A tyrosine sits on a strand of the target, an archaeal DDE-1 domain-containing protein, amid hydrophobic side chains bordered by lysines and arginines. A 91-residue minibinder meets this site with its first and third helices.

Target: MVVKEKRGRKRYILFQHNGKSKRKIIENFFGQYSSIINGKIRWKLVKLETDKGIILVDHKKSHQTRELIDNKGKEIGIKPLKTSGTLKSLMKA

Starting binder: MSKSDQIFILRHKMSMISERYNEVKAFEDPSKAIRKGMILMRASMLYSQYEGALKGLKSGELSLREVSDFIDYADIQKPMLSDLIDDFFNQ

The predicted pose of the binder on its target:
Amino acid sequence: MVVKEKRGRKRYILFQHNGKSKRKIIENFFGQYSSIINGKIRWKLVKLETDKGIILVDHKKSHQTRELIDNKGKEIGIKPLKTSGTLKSLMKA
Amino acid sequence: MSKSDQIFILRHKMSMISERYNEVKAFEDPSKAIRKGMILMRASMLYSQYEGALKGLKSGELSLREVSDFIDYADIQKPMLSDLIDDFFNQ
């Protein structure tokens, strides 16, 4: 059986956002913590909708990024939900 | 997945490849010229595959299932392109 693309050096973190902050504020938040959440792969805000968003990070920084969102994200209205190596997994209903 | 979800994923994949392609293309080190060329070739090929899937999805030539399978299996060649690029800059 051919192995699906399930692992690599990137991780996507799905987060809830309550609409308190616009995209630029959320980007500035993650940018403020670039020294913590950047690895070989730099973070990228992949998607932002009215109630959720997705950030891409280096796989070695996924735990620290989830912790950052959990510990400090409340100030800008975000909360971590799920981590995956693929966008497909996060976009299922 | 919806058609719009698949379009988003394909465009994201193409954007990521394009970004890394440009980083590799801009790097000048004669000792790495052969590796650079191989990476740029693989990146171009993978980009074209995603672009073809996106066009087929939009035209209706490809079903949602066909595109879903393609997304699952398009980037499985070892060593992975992302690993080659990371190693290129770190070695």

Every structure here, and every gain, loss or tie, is computed rather than measured. Each mutant builds on the current lead, initially the starting binder.

## E19D and D83Y

The binder's Glu19 (helix 1) and Asp83 (helix 3) form salt bridges with target Lys44 and Arg9, respectively. Put simply, E19D with D83Y makes the binder stick less tightly in the prediction. No reliable binding mode emerges. Shortening one acid and removing the other may weaken both bridges.

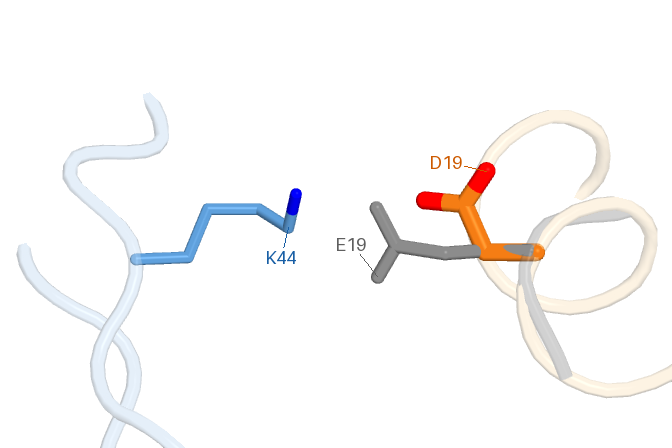
E19D overlaid on the earlier pose near target Lys44, with the old side chain gray, the new orange and target residues blue. Throughout, dashed lines are the polar contacts of just the one model drawn; the text counts only contacts that most of the models share.

## H12Y and D75R

Binder His12 (helix 1) hydrogen-bonds to target Tyr12 and rests against Val46 and Leu87, while binder Asp75 (helix 3) lies near the target's like-charged Glu5. The H12Y/D75R mutant shows reduced predicted binding. Its placement is uncertain; tyrosine may crowd the site, or arginine may repel the basic surface.

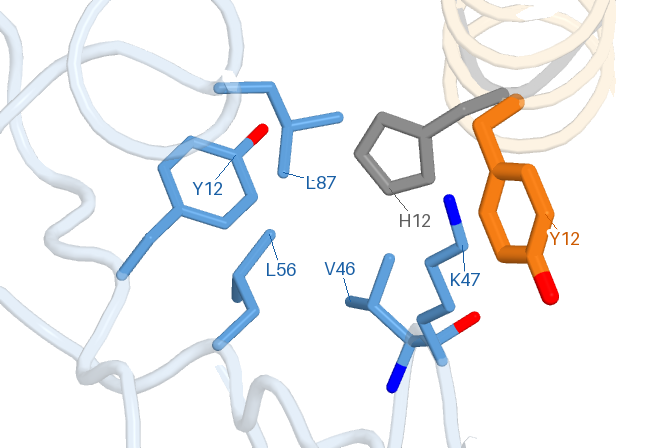
H12Y overlaid on the earlier pose, with target Tyr12, Val46 and Leu87.

## Q6L and K78Q

Neither Gln6 (helix 1) nor Lys78 (helix 3) steadily touches the target. For Q6L with K78Q, the computed verdict is favorable, and both are kept. The new residues also lack steady contacts, and the binder shifts, losing interactions with target Lys4 and Glu5. The contacts do not explain the gain, though shedding positive charge may help.

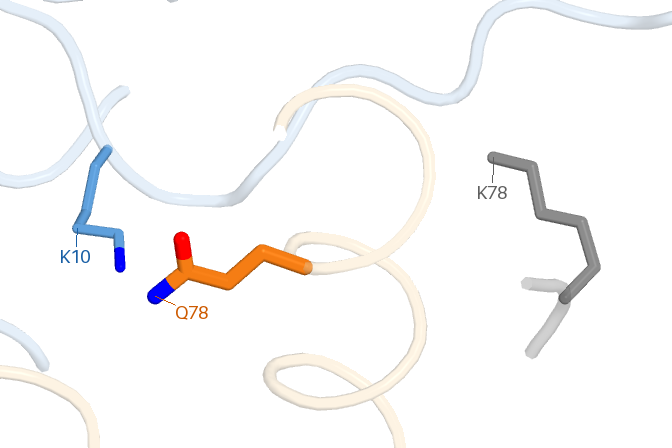
K78Q near target Lys10, with the old binder overlaid on the new pose.

## M16E and S82G

Binder Met16 (helix 1) lies against target Lys10 and Leu56; Ser82 (helix 3) has no steady partner. Bearing M16E and S82G, the binder is predicted to bind far more strongly and becomes the current lead. Its Glu16 forms a salt bridge with target Lys10 and a hydrogen bond to Tyr12, while its Gly82 makes no lasting contact. Charge pairing is a plausible cause, although the two mutations are not separated.

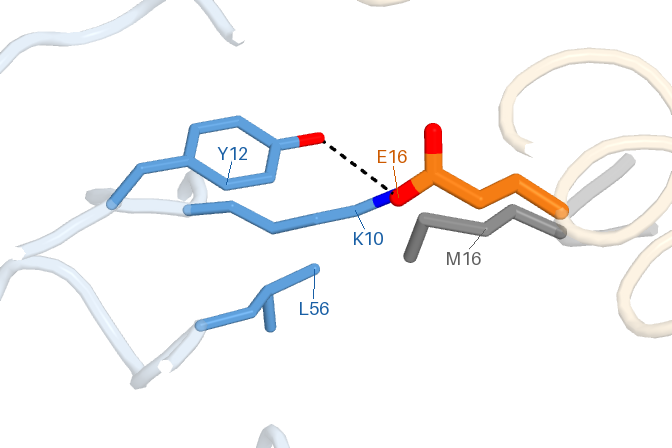
M16E with target Lys10, Tyr12 and Leu56.

## S68D and D75Q

On binder helix 3, Ser68 hydrogen-bonds to target Lys88, and Asp75 leans on target Thr86. Compared with the current lead, the S68D/D75Q mutant shows a large loss of predicted affinity. Asp68 gains a salt bridge to that lysine and Gln75 still meets the threonine, but the binder shifts and loses packing on target Lys88 and Arg9. This comparison alone cannot assign blame.

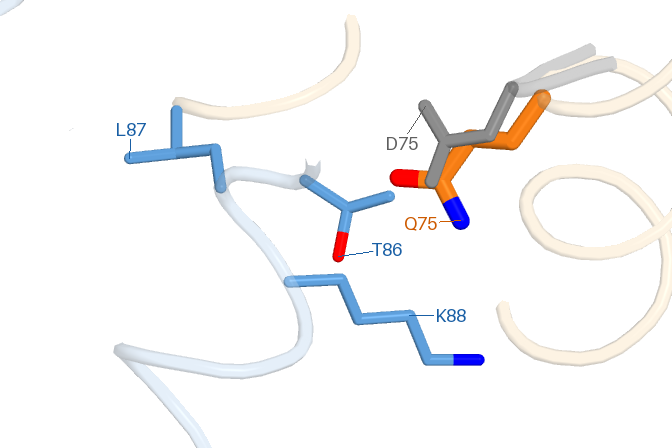
D75Q with target Thr86, Leu87 and Lys88.

## D75Y

D75Y alone replaces the binder aspartate beside target Thr86 with an aromatic ring. It counts as a heavy loser for modelled binding. No dependable pose remains, suggesting that this position needs a small side chain, a negative charge, or both.

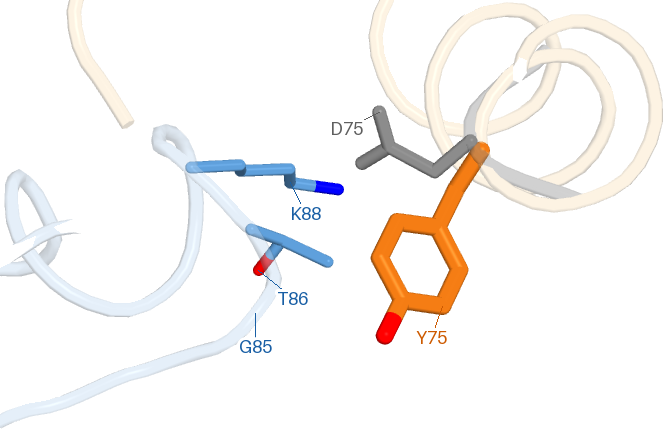
D75Y overlaid on the earlier pose, with target Gly85, Thr86 and Lys88.

## E23N and D75N

Binder Glu23 (helix 1) pairs with target Arg7, and binder Asp75 touches target Thr86. In short, E23N with D75N is expected to loosen binding greatly. The binder docks differently, its Asn23 without a steady partner and its Asn75 grazing target Ser35. Losing two acids probably weakens attraction to the basic site.

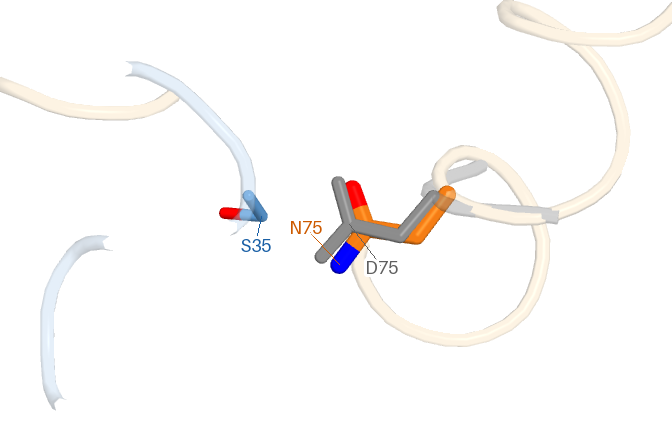
D75N near target Ser35, with the old binder overlaid on the new pose.

## F8I

Binder Phe8 (helix 1) nestles among target Val46, Lys47, Leu87 and Met91. The F8I mutant shows sharply reduced computed binding. It cannot be placed reliably, perhaps because the smaller, branched isoleucine cannot span the patch that the ring covers.

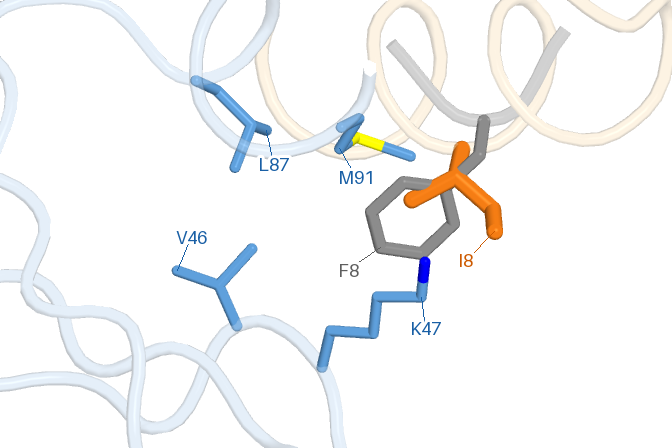
F8I with target Val46, Lys47, Leu87 and Met91.

## F8I and E16D

The same ring replacement now accompanies E16D, which shortens the binder acid that reaches target Lys10 and Tyr12. The predicted verdict is strongly unfavorable. Again no clear pose emerges, and since F8I alone does similar damage, little can be learned about aspartate.

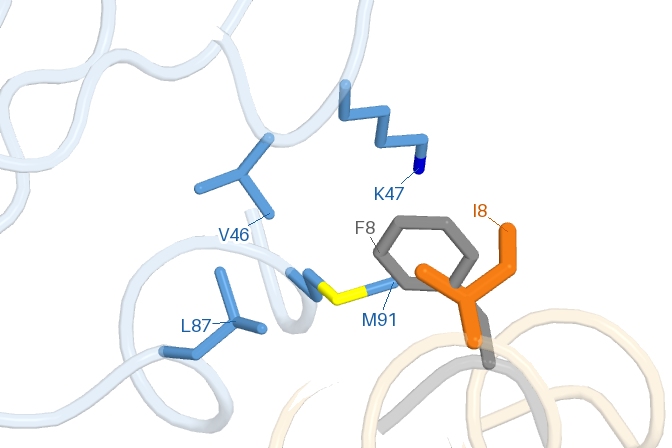
F8I in the double mutant, with target Val46, Lys47, Leu87 and Met91.

## H12N and S68E

The binder's His12 and Ser68 hydrogen-bond to target Tyr12 and Lys88, respectively. Carrying H12N and S68E, it binds far less strongly in the model. It adopts another pose, with Asn12 against target Ile36 and Glu68 lacking a steady partner. Losing the histidine ring may remove an anchor, but either mutation could be responsible.

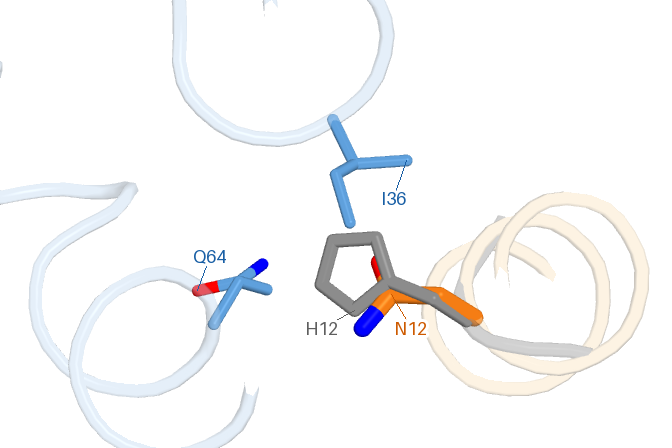
H12N near target Ile36 and Gln64, with the old binder overlaid on the new pose.

## D87W

Binder Asp87 (helix 3) only brushes target Lys6. Relative to the current lead, D87W brings essentially no change in predicted affinity and is not kept. Tryptophan finds no lasting contact, so this position seems to contribute little in this pose.

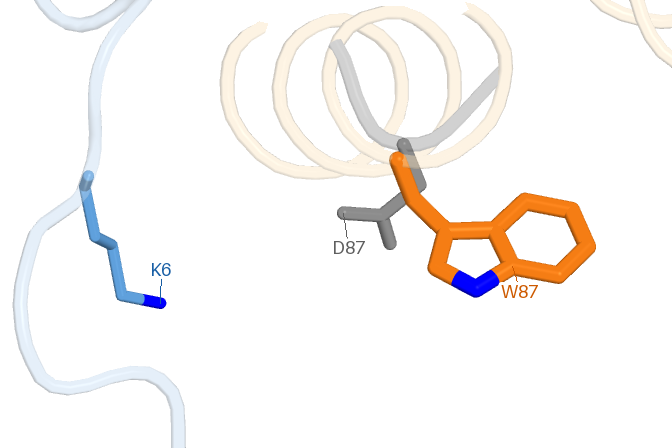
D87W near target Lys6.

## E16T

E16T replaces the binder glutamate that engages target Lys10 and Tyr12. This is a major setback for predicted binding. Threonine scarcely reaches the lysine, both polar interactions vanish, and the binder shifts. The result supports the inference that glutamate's reach and charge matter here.

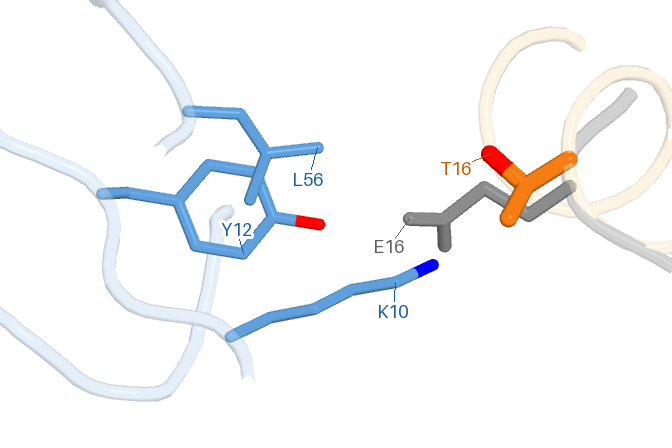
E16T with target Lys10, Tyr12 and Leu56.

## S68D

Binder Ser68, hydrogen-bonded to target Lys88, now changes alone. Simply put, S68D is predicted to make the binder stick more tightly, and it is kept. Asp68 retains the backbone hydrogen bond and adds a salt bridge to that lysine, while binder Glu16 gains one to target Lys44. Charge pairing likely explains the gain, and the earlier S68D/D75Q loss now points to D75Q.

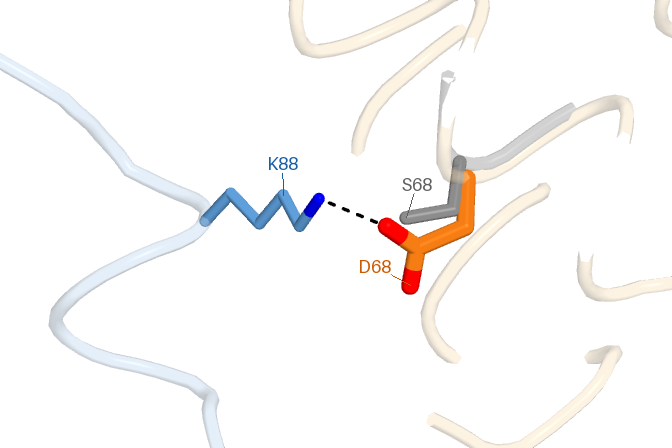
S68D with target Lys88.

## K13S

Binder Lys13 (helix 1) has no steady target contact in the current lead. The K13S mutant shows improved computed binding and takes the lead. Serine has no partner either, but binder Gln78 now hydrogen-bonds to target Lys10, and binder Asp83 pairs with target Arg7. Removing a positive charge may let these basic residues settle closer.

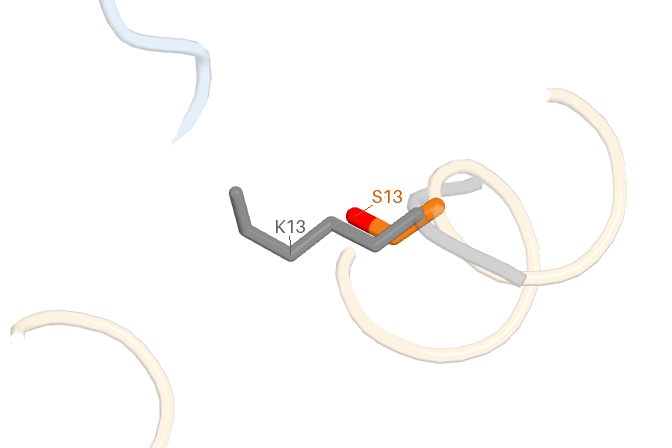
K13S, with no target residue near enough to draw.

## Q78L

Q78L replaces the binder glutamine hydrogen-bonded to target Lys10. The modelled verdict is unfavorable. Leucine makes no steady contact, and its inability to accept that bond is the likely cost.

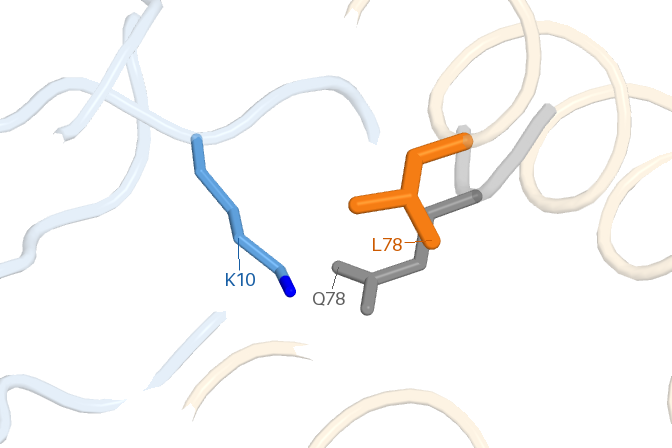
Q78L near target Lys10.

## F8I in a new background

Binder Phe8 still covers target Val46, Lys47, Leu87 and Met91. Bearing F8I, the current lead is expected to bind less strongly. Isoleucine reaches only the methionine, which again suggests that the patch needs a broad side chain.

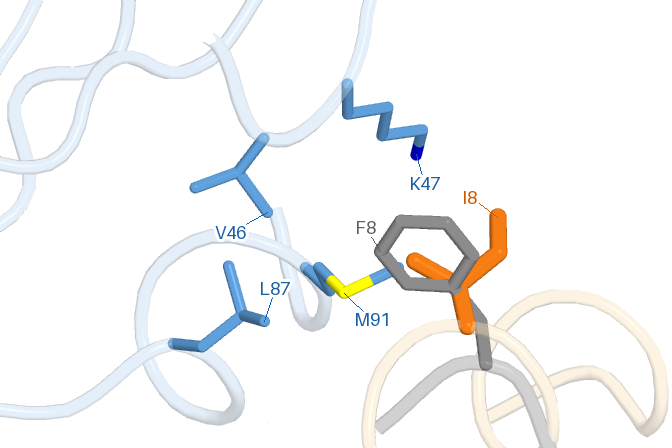
F8I beside target Val46, Lys47, Leu87 and Met91.

## D68R

D68R reverses the binder charge paired with target Lys88. Against the current lead, this mutant shows a large loss of computed affinity. Arginine touches the lysine but loses the salt bridge and backbone hydrogen bond, and binder Asp83 releases target Arg7. Aspartate outranks serine and arginine, as charge complementarity would suggest.

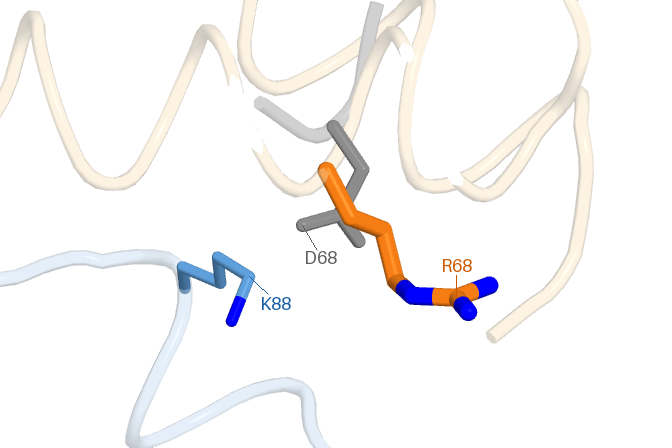
D68R with target Lys88.

## P79W

Binder Pro79 (helix 3) sits against target Arg9. P79W loses by a wide margin in predicted binding. Tryptophan lies on target Arg7 and Gly8 instead, and the binder forfeits its hydrogen bond to target Lys10 and salt bridges from its Asp83 and Asp87. The bulky ring probably disturbs the fit along the target's basic loop.

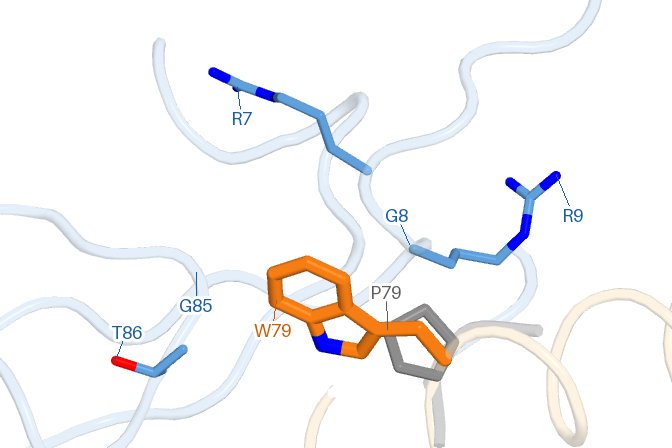
P79W with target Arg7, Gly8, Arg9, Gly85 and Thr86.

## The design and its site

The best design carries Q6L, K13S, M16E, S68D, K78Q and S82G. Its interface is modelled with confidence, and it is predicted to bind far better than the starting binder.

Final binder: MSKSDLIFILRHSMSEISERYNEVKAFEDPSKAIRKGMILMRASMLYSQYEGALKGLKSGELSLREVDDFIDYADIQQPMLGDLIDDFFNQ

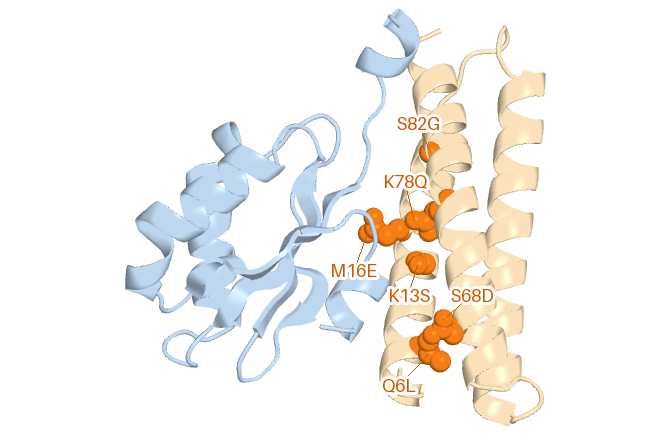
The final complex, with the target pale blue, the binder pale orange and the mutated side chains as orange spheres.

The predictions favor a hydrophobic center ringed by acids. On binder helix 1, Phe8 and Ile9 cover the patch around target Leu87 and Met91, and His12 hydrogen-bonds to target Tyr12. Glutamates at binder positions 16 and 19 reach target Lys44, with the former also engaging Lys10.

On binder helix 3, they favor aspartates at 68 and 72 for target Lys88, aspartate at 75 beside target Thr86, a hydrogen-bonding glutamine at 78 and a compact proline at 79. Acids at 83, 86 and 87 face the target's basic loop, although 87 tolerates tryptophan in an earlier lead.

The predictions argue against positive charge at binder positions 13 and 68, bulky rings at 75 and 79, a nonpolar residue at 78, and shorter side chains at 8 and 16.